# Nanobody design against a DUF211 domain-containing protein

The target is a DUF211 domain-containing protein from Nitrososphaerota.

Target sequence: MSEDPSSLSRVVLDILKPHIPSLVEFCREISKVKGVKKVNGIVVEVDAETDSIKLTVEGRNIDFDELQSVVKRLGAAIHSVDEVLVEG

Starting nanobody (numbered sequentially along the chain, as is the target): QVQLQESGGGLVQAGGSLRLSCAASGTLDSIGGAGWYRQAPGKEREFVATITEGGGTNYADSVKGRFTISRDNAKNTVYLQMNSLKPEDTAVYYCAVQDKYYPNTTYWGQGTQVTVSS

Modelled complex:
Amino acid sequence: MSEDPSSLSRVVLDILKPHIPSLVEFCREISKVKGVKKVNGIVVEVDAETDSIKLTVEGRNIDFDELQSVVKRLGAAIHSVDEVLVEG
Amino acid sequence: QVQLQESGGGLVQAGGSLRLSCAASGTLDSIGGAGWYRQAPGKEREFVATITEGGGTNYADSVKGRFTISRDNAKNTVYLQMNSLKPEDTAVYYCAVQDKYYPNTTYWGQGTQVTVSS
């Protein structure tokens, strides 16, 4: 029997987010992305213009393209992809 | 109890202009961060513009150069000047604000319809 293909199961993003929406609302929207089961957002730095967020997204077969689109739609930017976990 | 009242929406021809206002009232002491979002039928709500307490602004790529967000702190009011409107700008526009000192909650308005005819 073939096994399931490899799965994007965790990604950690360095996010530059405007102060709105709130971190809670931002993370709730991220949780709606296909394949996402958990979202953890940590404010790393707050400055006058943006919040720097360490965003950990976990799940099964996470749709990374949709994740990027949602981040952009909420007014935020992905500064870097800091961790990727793929499981086979 | 915080109430947000958006106004200034309506029907306009492509190339036209509208100015949206969002007045905050109730128990909100003063506006911290504020912004405008929009939602077209069948689509998710999307970022349009934000303004910080100190006046720094950020815009979606699709509206840069056409829209201007501003604020009047004495009136607890946020504005969106929309110029060179396109049919693609048709949506319900929502004001969002945070209390300056208690930013854990974003308050949202009920929305104002903007319709741009070709």

Every structure and binding outcome here comes from computation, and nothing has been measured.

## Round 1: T50N

T50N replaces a CDR2 threonine in the starting design, our first baseline, which cannot be placed reliably on the target. The predicted effect of T50N on binding is negative. The variant has no dependable placement either, so contacts cannot explain the drop.

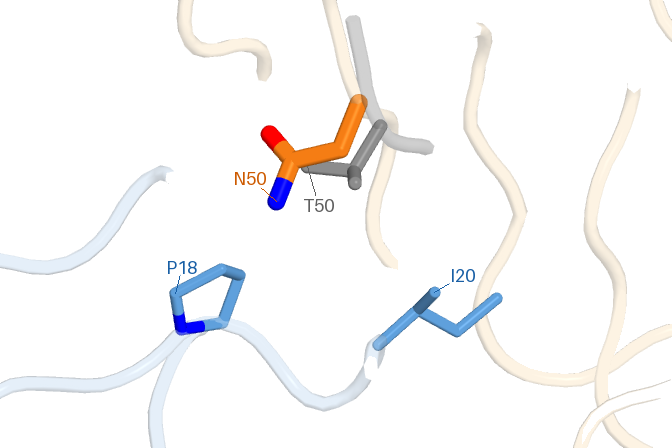
T50N near target P18 and I20, with the old side chain in gray, the new one in orange and target residues in blue. Dashes in these pictures mark polar contacts in a single prediction; the description keeps to bonds found in a majority of the models.

## Round 2: T52N and V97L

T52N in CDR2 comes with V97L in CDR3, and neither original residue has a known contact. With this pair, predicted binding stays about where it was. The nanobody's position remains uncertain, and the baseline stands.

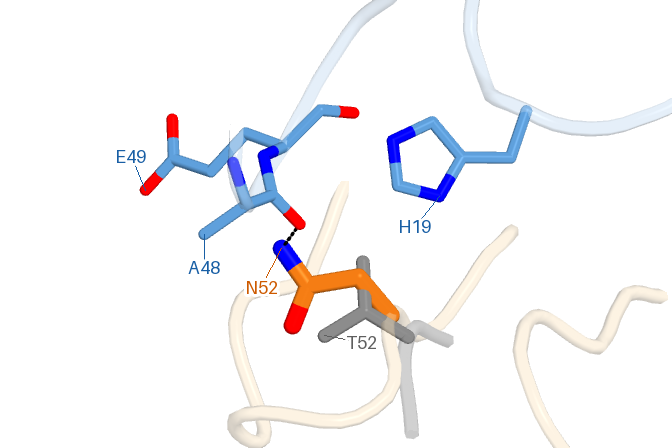
T52N with target H19, A48 and E49.

## Round 3: G33S and G56H

G33S in CDR1 and G56H in CDR2 add side chains at two glycines with no established contacts. Against the target, they make for a far better predicted binder, which becomes the baseline.

The complex now has a credible arrangement. Binder S33 hydrogen bonds to target H19 and rests against H19 and I20, while binder H56 lies against target E49. The new side chains probably give the CDRs a grip on two target loops, though this round cannot divide the credit.

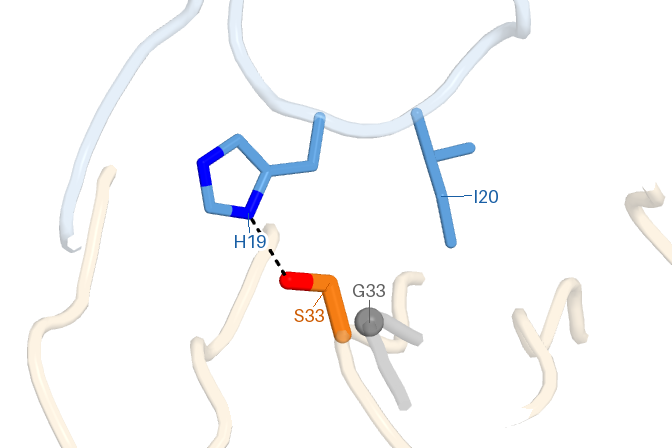
G33S with target H19 and I20.

## Round 4: S33K

S33K puts a lysine in place of the serine that bonds to target H19 and touches I20. The predicted effect on binding is strongly negative. The model no longer settles on a placement, likely because a long, charged side chain cannot reproduce the hydroxyl's close-range bond.

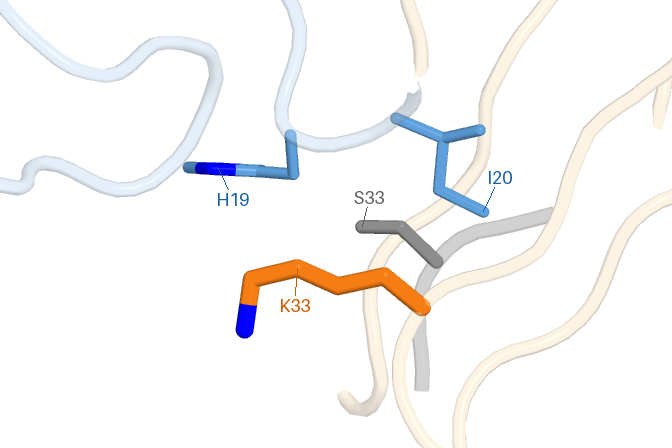
S33K with target H19 and I20.

## Round 5: A96D

A96D changes an alanine at the base of CDR3 that only grazes target I20. Predicted binding goes down sharply, and the docking becomes unreliable. A carboxylate beside a hydrophobic isoleucine would probably shed water without finding a polar partner in return.

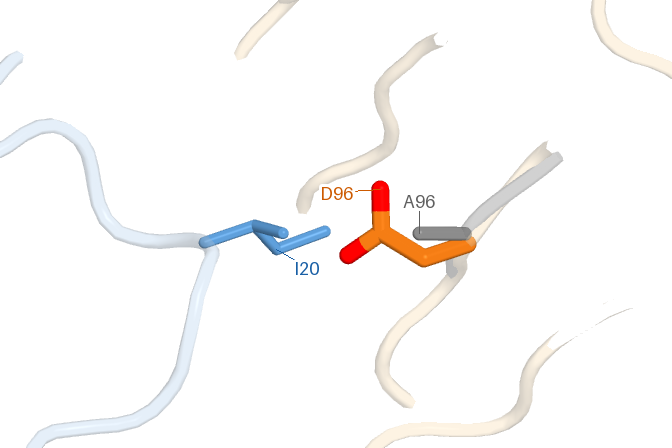
A96D with target I20, the variant laid onto the earlier design's pose.

## Round 6: S33F and G35Q

S33F and G35Q enlarge two CDR1 residues: the serine bonded to target H19 and a glycine just within reach of target I20. Together they make for a far worse predicted binder, with no trustworthy placement. Losing the hydroxyl and crowding I20 are both plausible causes, and neither mutation can be singled out.

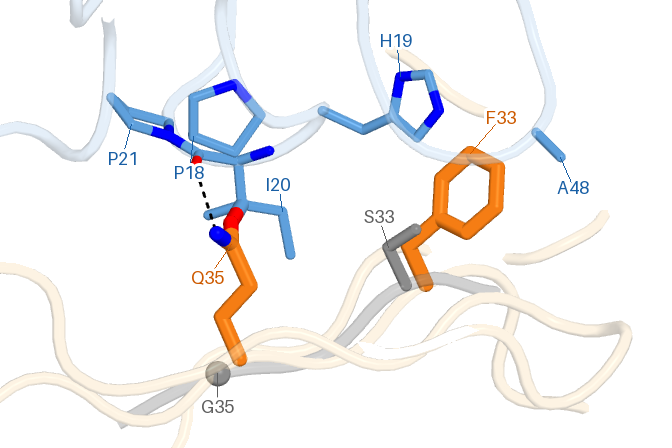
S33F and G35Q with target P18, H19, I20, P21 and A48.

## Round 7: T106N

T106N replaces a CDR3 threonine that leans on target I20. The predicted effect on binding is positive, and the variant becomes the baseline.

Binder N106 gives up the I20 contact and hydrogen bonds to E25 on a target helix. Asparagine's amide reaches farther than threonine's hydroxyl and is a good donor for a carboxylate, which likely explains the gain.

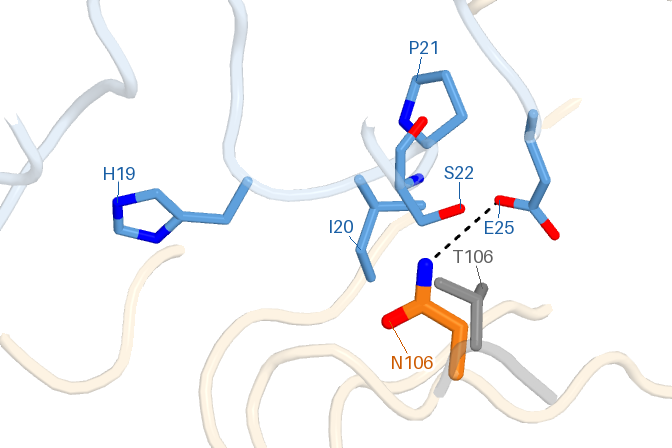
T106N with target H19, I20, P21, S22 and E25.

## Round 8: A96N

A96N puts a neutral amide in place of the alanine, which in this baseline sits against target I20. Predicted binding goes down.

N96 still meets I20, and binder T50 gains contact with that residue while binder Q98 loses it. Together with A96D, this suggests that a larger, polar side chain suits this hydrophobic spot poorly, especially if it is charged.

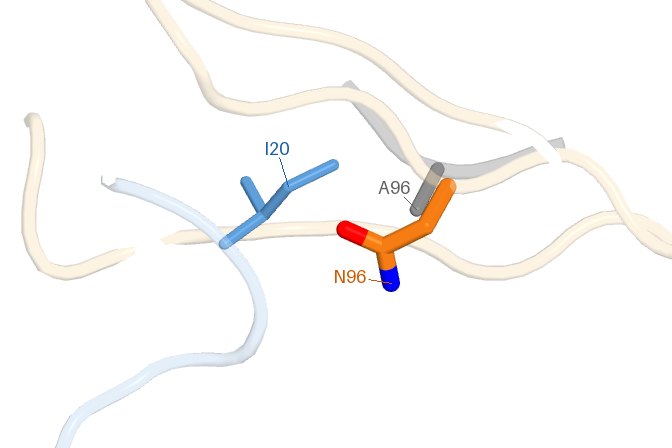
A96N with target I20.

## Round 9: S33D and V97K

S33D changes the serine bonded to target H19, and V97K changes a CDR3 valine that brushes target I20. The two charges make for a worse predicted binder.

D33 keeps a hydrogen bond to H19 and also touches I20, while K97 remains peripheral. Elsewhere, framework D61 loses its salt bridge with target K72. That loss or the new charges near I20 could be responsible, and the two mutations cannot be separated.

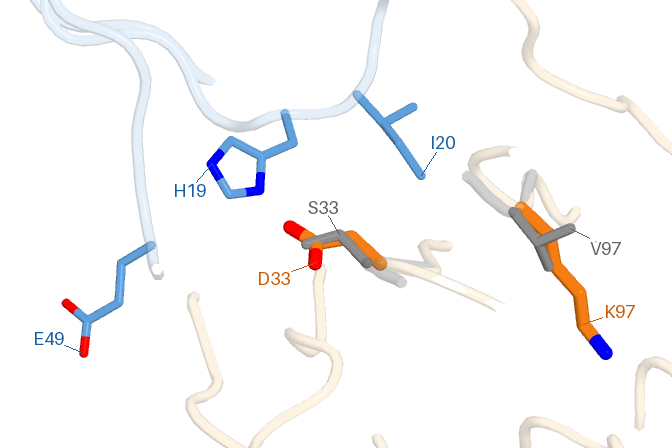
S33D and V97K with target H19, I20 and E49.

## Round 10: N106W

N106W swaps the asparagine bonded to target E25 for tryptophan. The predicted effect on binding is strongly negative, and the binding mode becomes uncertain. The bulky ring probably cannot fit where the compact amide does or offer E25 an equally well-placed donor.

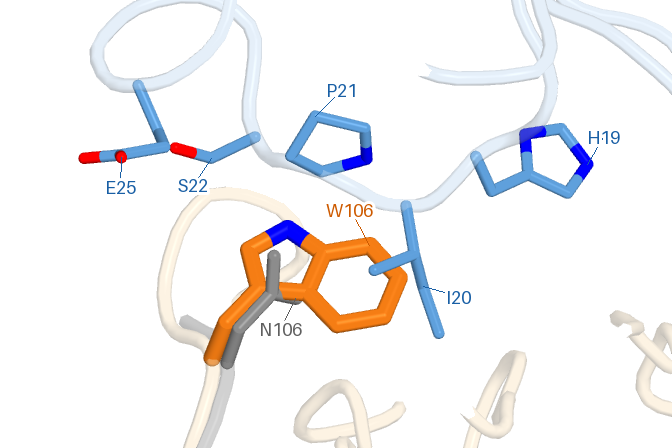
N106W with target H19, I20, P21, S22 and E25.

## Round 11: S33G

S33G restores the starting glycine, removing the side chain that bonds to target H19. Predicted binding falls steeply.

G33 loses H19 and keeps only a faint contact with target I20. Since binder H56 is still present, this isolates the serine as a major contributor, likely through its hydrogen bond and close fit.

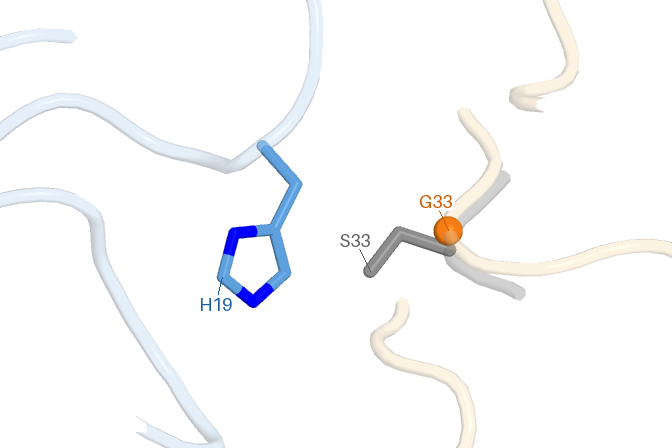
S33G with target H19.

## Round 12: G35A

G35A adds a methyl group to the CDR1 glycine that skims target I20. It makes for a far better predicted binder and becomes the baseline.

A35 now fits against I20. Framework Y37 trades its own packing with I20 for contact with target L74, including a hydrogen bond to the L74 backbone. The methyl probably fills a small hydrophobic gap and lets the tyrosine settle against the target helix.

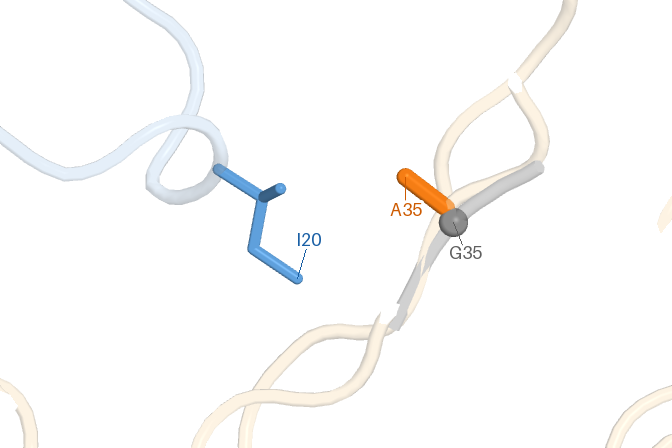
G35A with target I20.

## Round 13: S33N

S33N replaces the hydroxyl bonded to target H19 with a larger amide. The predicted effect on binding is negative.

N33 touches H19 without hydrogen bonding to it, and a new bond from binder Q98 to the H19 backbone does not make up the difference. Polarity alone seems insufficient here, with serine's short reach likely mattering too.

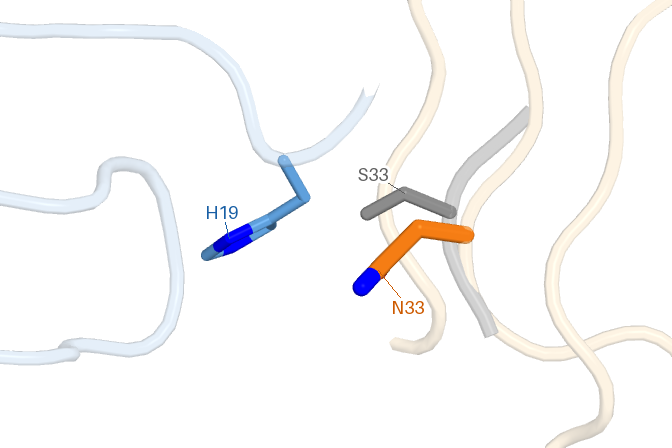
S33N with target H19.

## Round 14: A35L

A35L enlarges the alanine nestled against target I20. Predicted binding goes down.

L35 still contacts I20, but framework Y37 loses a hydrogen bond to the I20 backbone. The gap seems to have room for about one methyl, so leucine probably nudges its neighbors out of position.

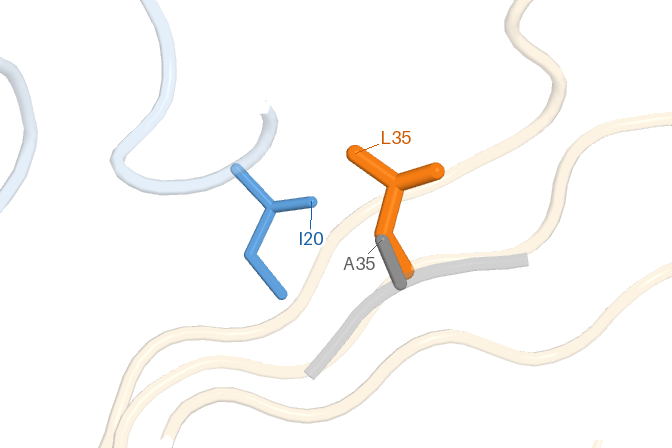
A35L with target I20.

## Round 15: A34N and T52I

A34N changes a CDR1 alanine at the fringe of target I20, and T52I changes a CDR2 threonine that lightly touches target A48 and E49. The pair makes for a worse predicted binder.

N34 stays marginal, while I52 presses more fully against A48 and E49. Binder Y37 and Q98 also gain contact with target I20 and H19, respectively. These added contacts do not explain the decline, and either mutation could be behind it.

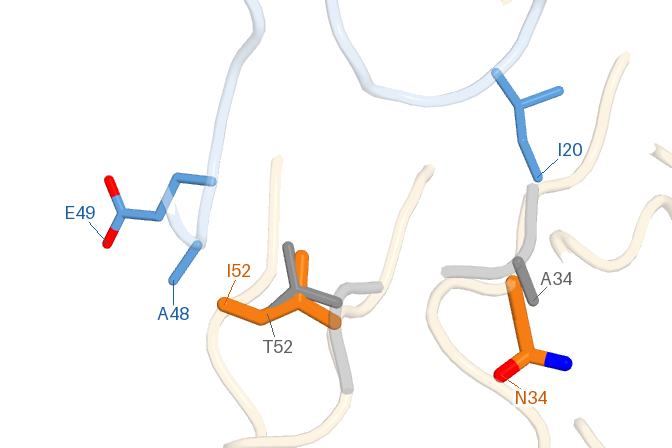
T52I and A34N with target I20, A48 and E49.

## Round 16: S33A and A35G

S33A removes the hydroxyl bonded to target H19, and A35G removes the methyl against target I20. The predicted effect on binding is strongly negative.

A33 touches H19 and I20 without a hydrogen bond, and G35 only grazes I20. Framework Y37 shifts back toward I20, losing both its packing and its bond with target L74, and framework W108 loses I20. Reversing the favorable G35A probably accounts for some of the drop, but the share due to S33A is not isolated.

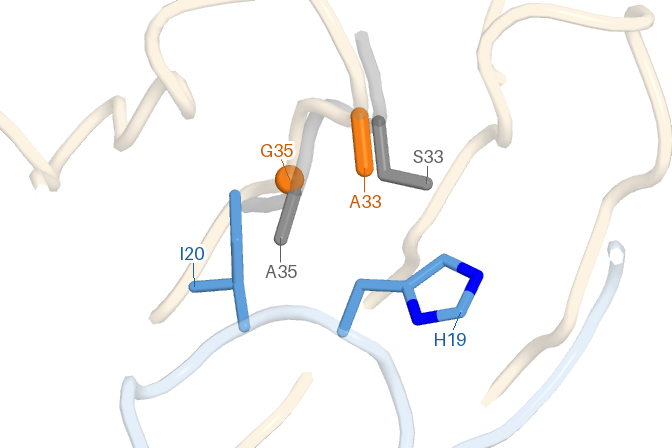
S33A and A35G with target H19 and I20.

## The best design

The best design is the round 12 baseline, which carries G33S, G35A, G56H and T106N. It is predicted to bind far better than the starting nanobody, and its interface is modelled with confidence.

Final sequence: QVQLQESGGGLVQAGGSLRLSCAASGTLDSIGSAAWYRQAPGKEREFVATITEGGHTNYADSVKGRFTISRDNAKNTVYLQMNSLKPEDTAVYYCAVQDKYYPNTNYWGQGTQVTVSS

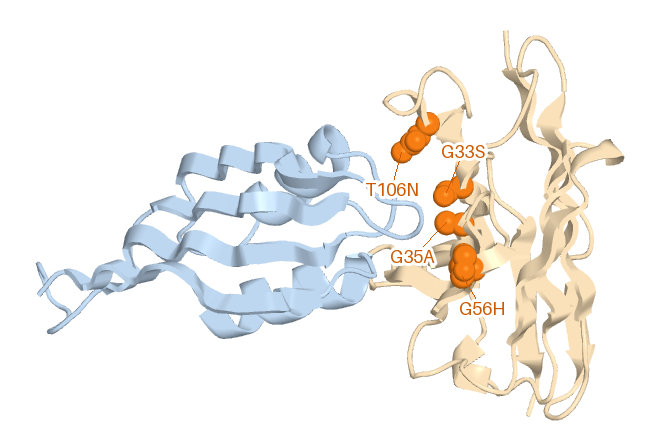
The whole final complex, with the target in pale blue, the binder in pale orange and side chains that differ from the start as orange spheres.

## What the target wants from a binder

The predictions favor a close fit around the target's H19 and I20 loop. Binder position 33 does best with serine, whose short hydroxyl bonds to H19. Alanine is favored at binder positions 35 and 96, which surround I20 along with Q98 and W108. At binder position 106, asparagine offers a compact donor to target E25, which W108 also bonds to.

The framework carries much of the remaining modelled interface. Binder Y37 bonds to the backbone of target I20 and L74, binder residues 44 to 47 run along target R73 to G75, and binder D61 forms a salt bridge with target K72. In CDR2, H56 meets target E49. None of these binder residues is tested alone, so their side-chain preferences remain open.

The predictions disfavor glycine, asparagine or lysine at binder position 33, glycine or leucine at 35, aspartate or asparagine at 96, and tryptophan at 106. Overall they favor small side chains that fill a gap or place a hydrogen bond, without adding bulk or charge beside target I20.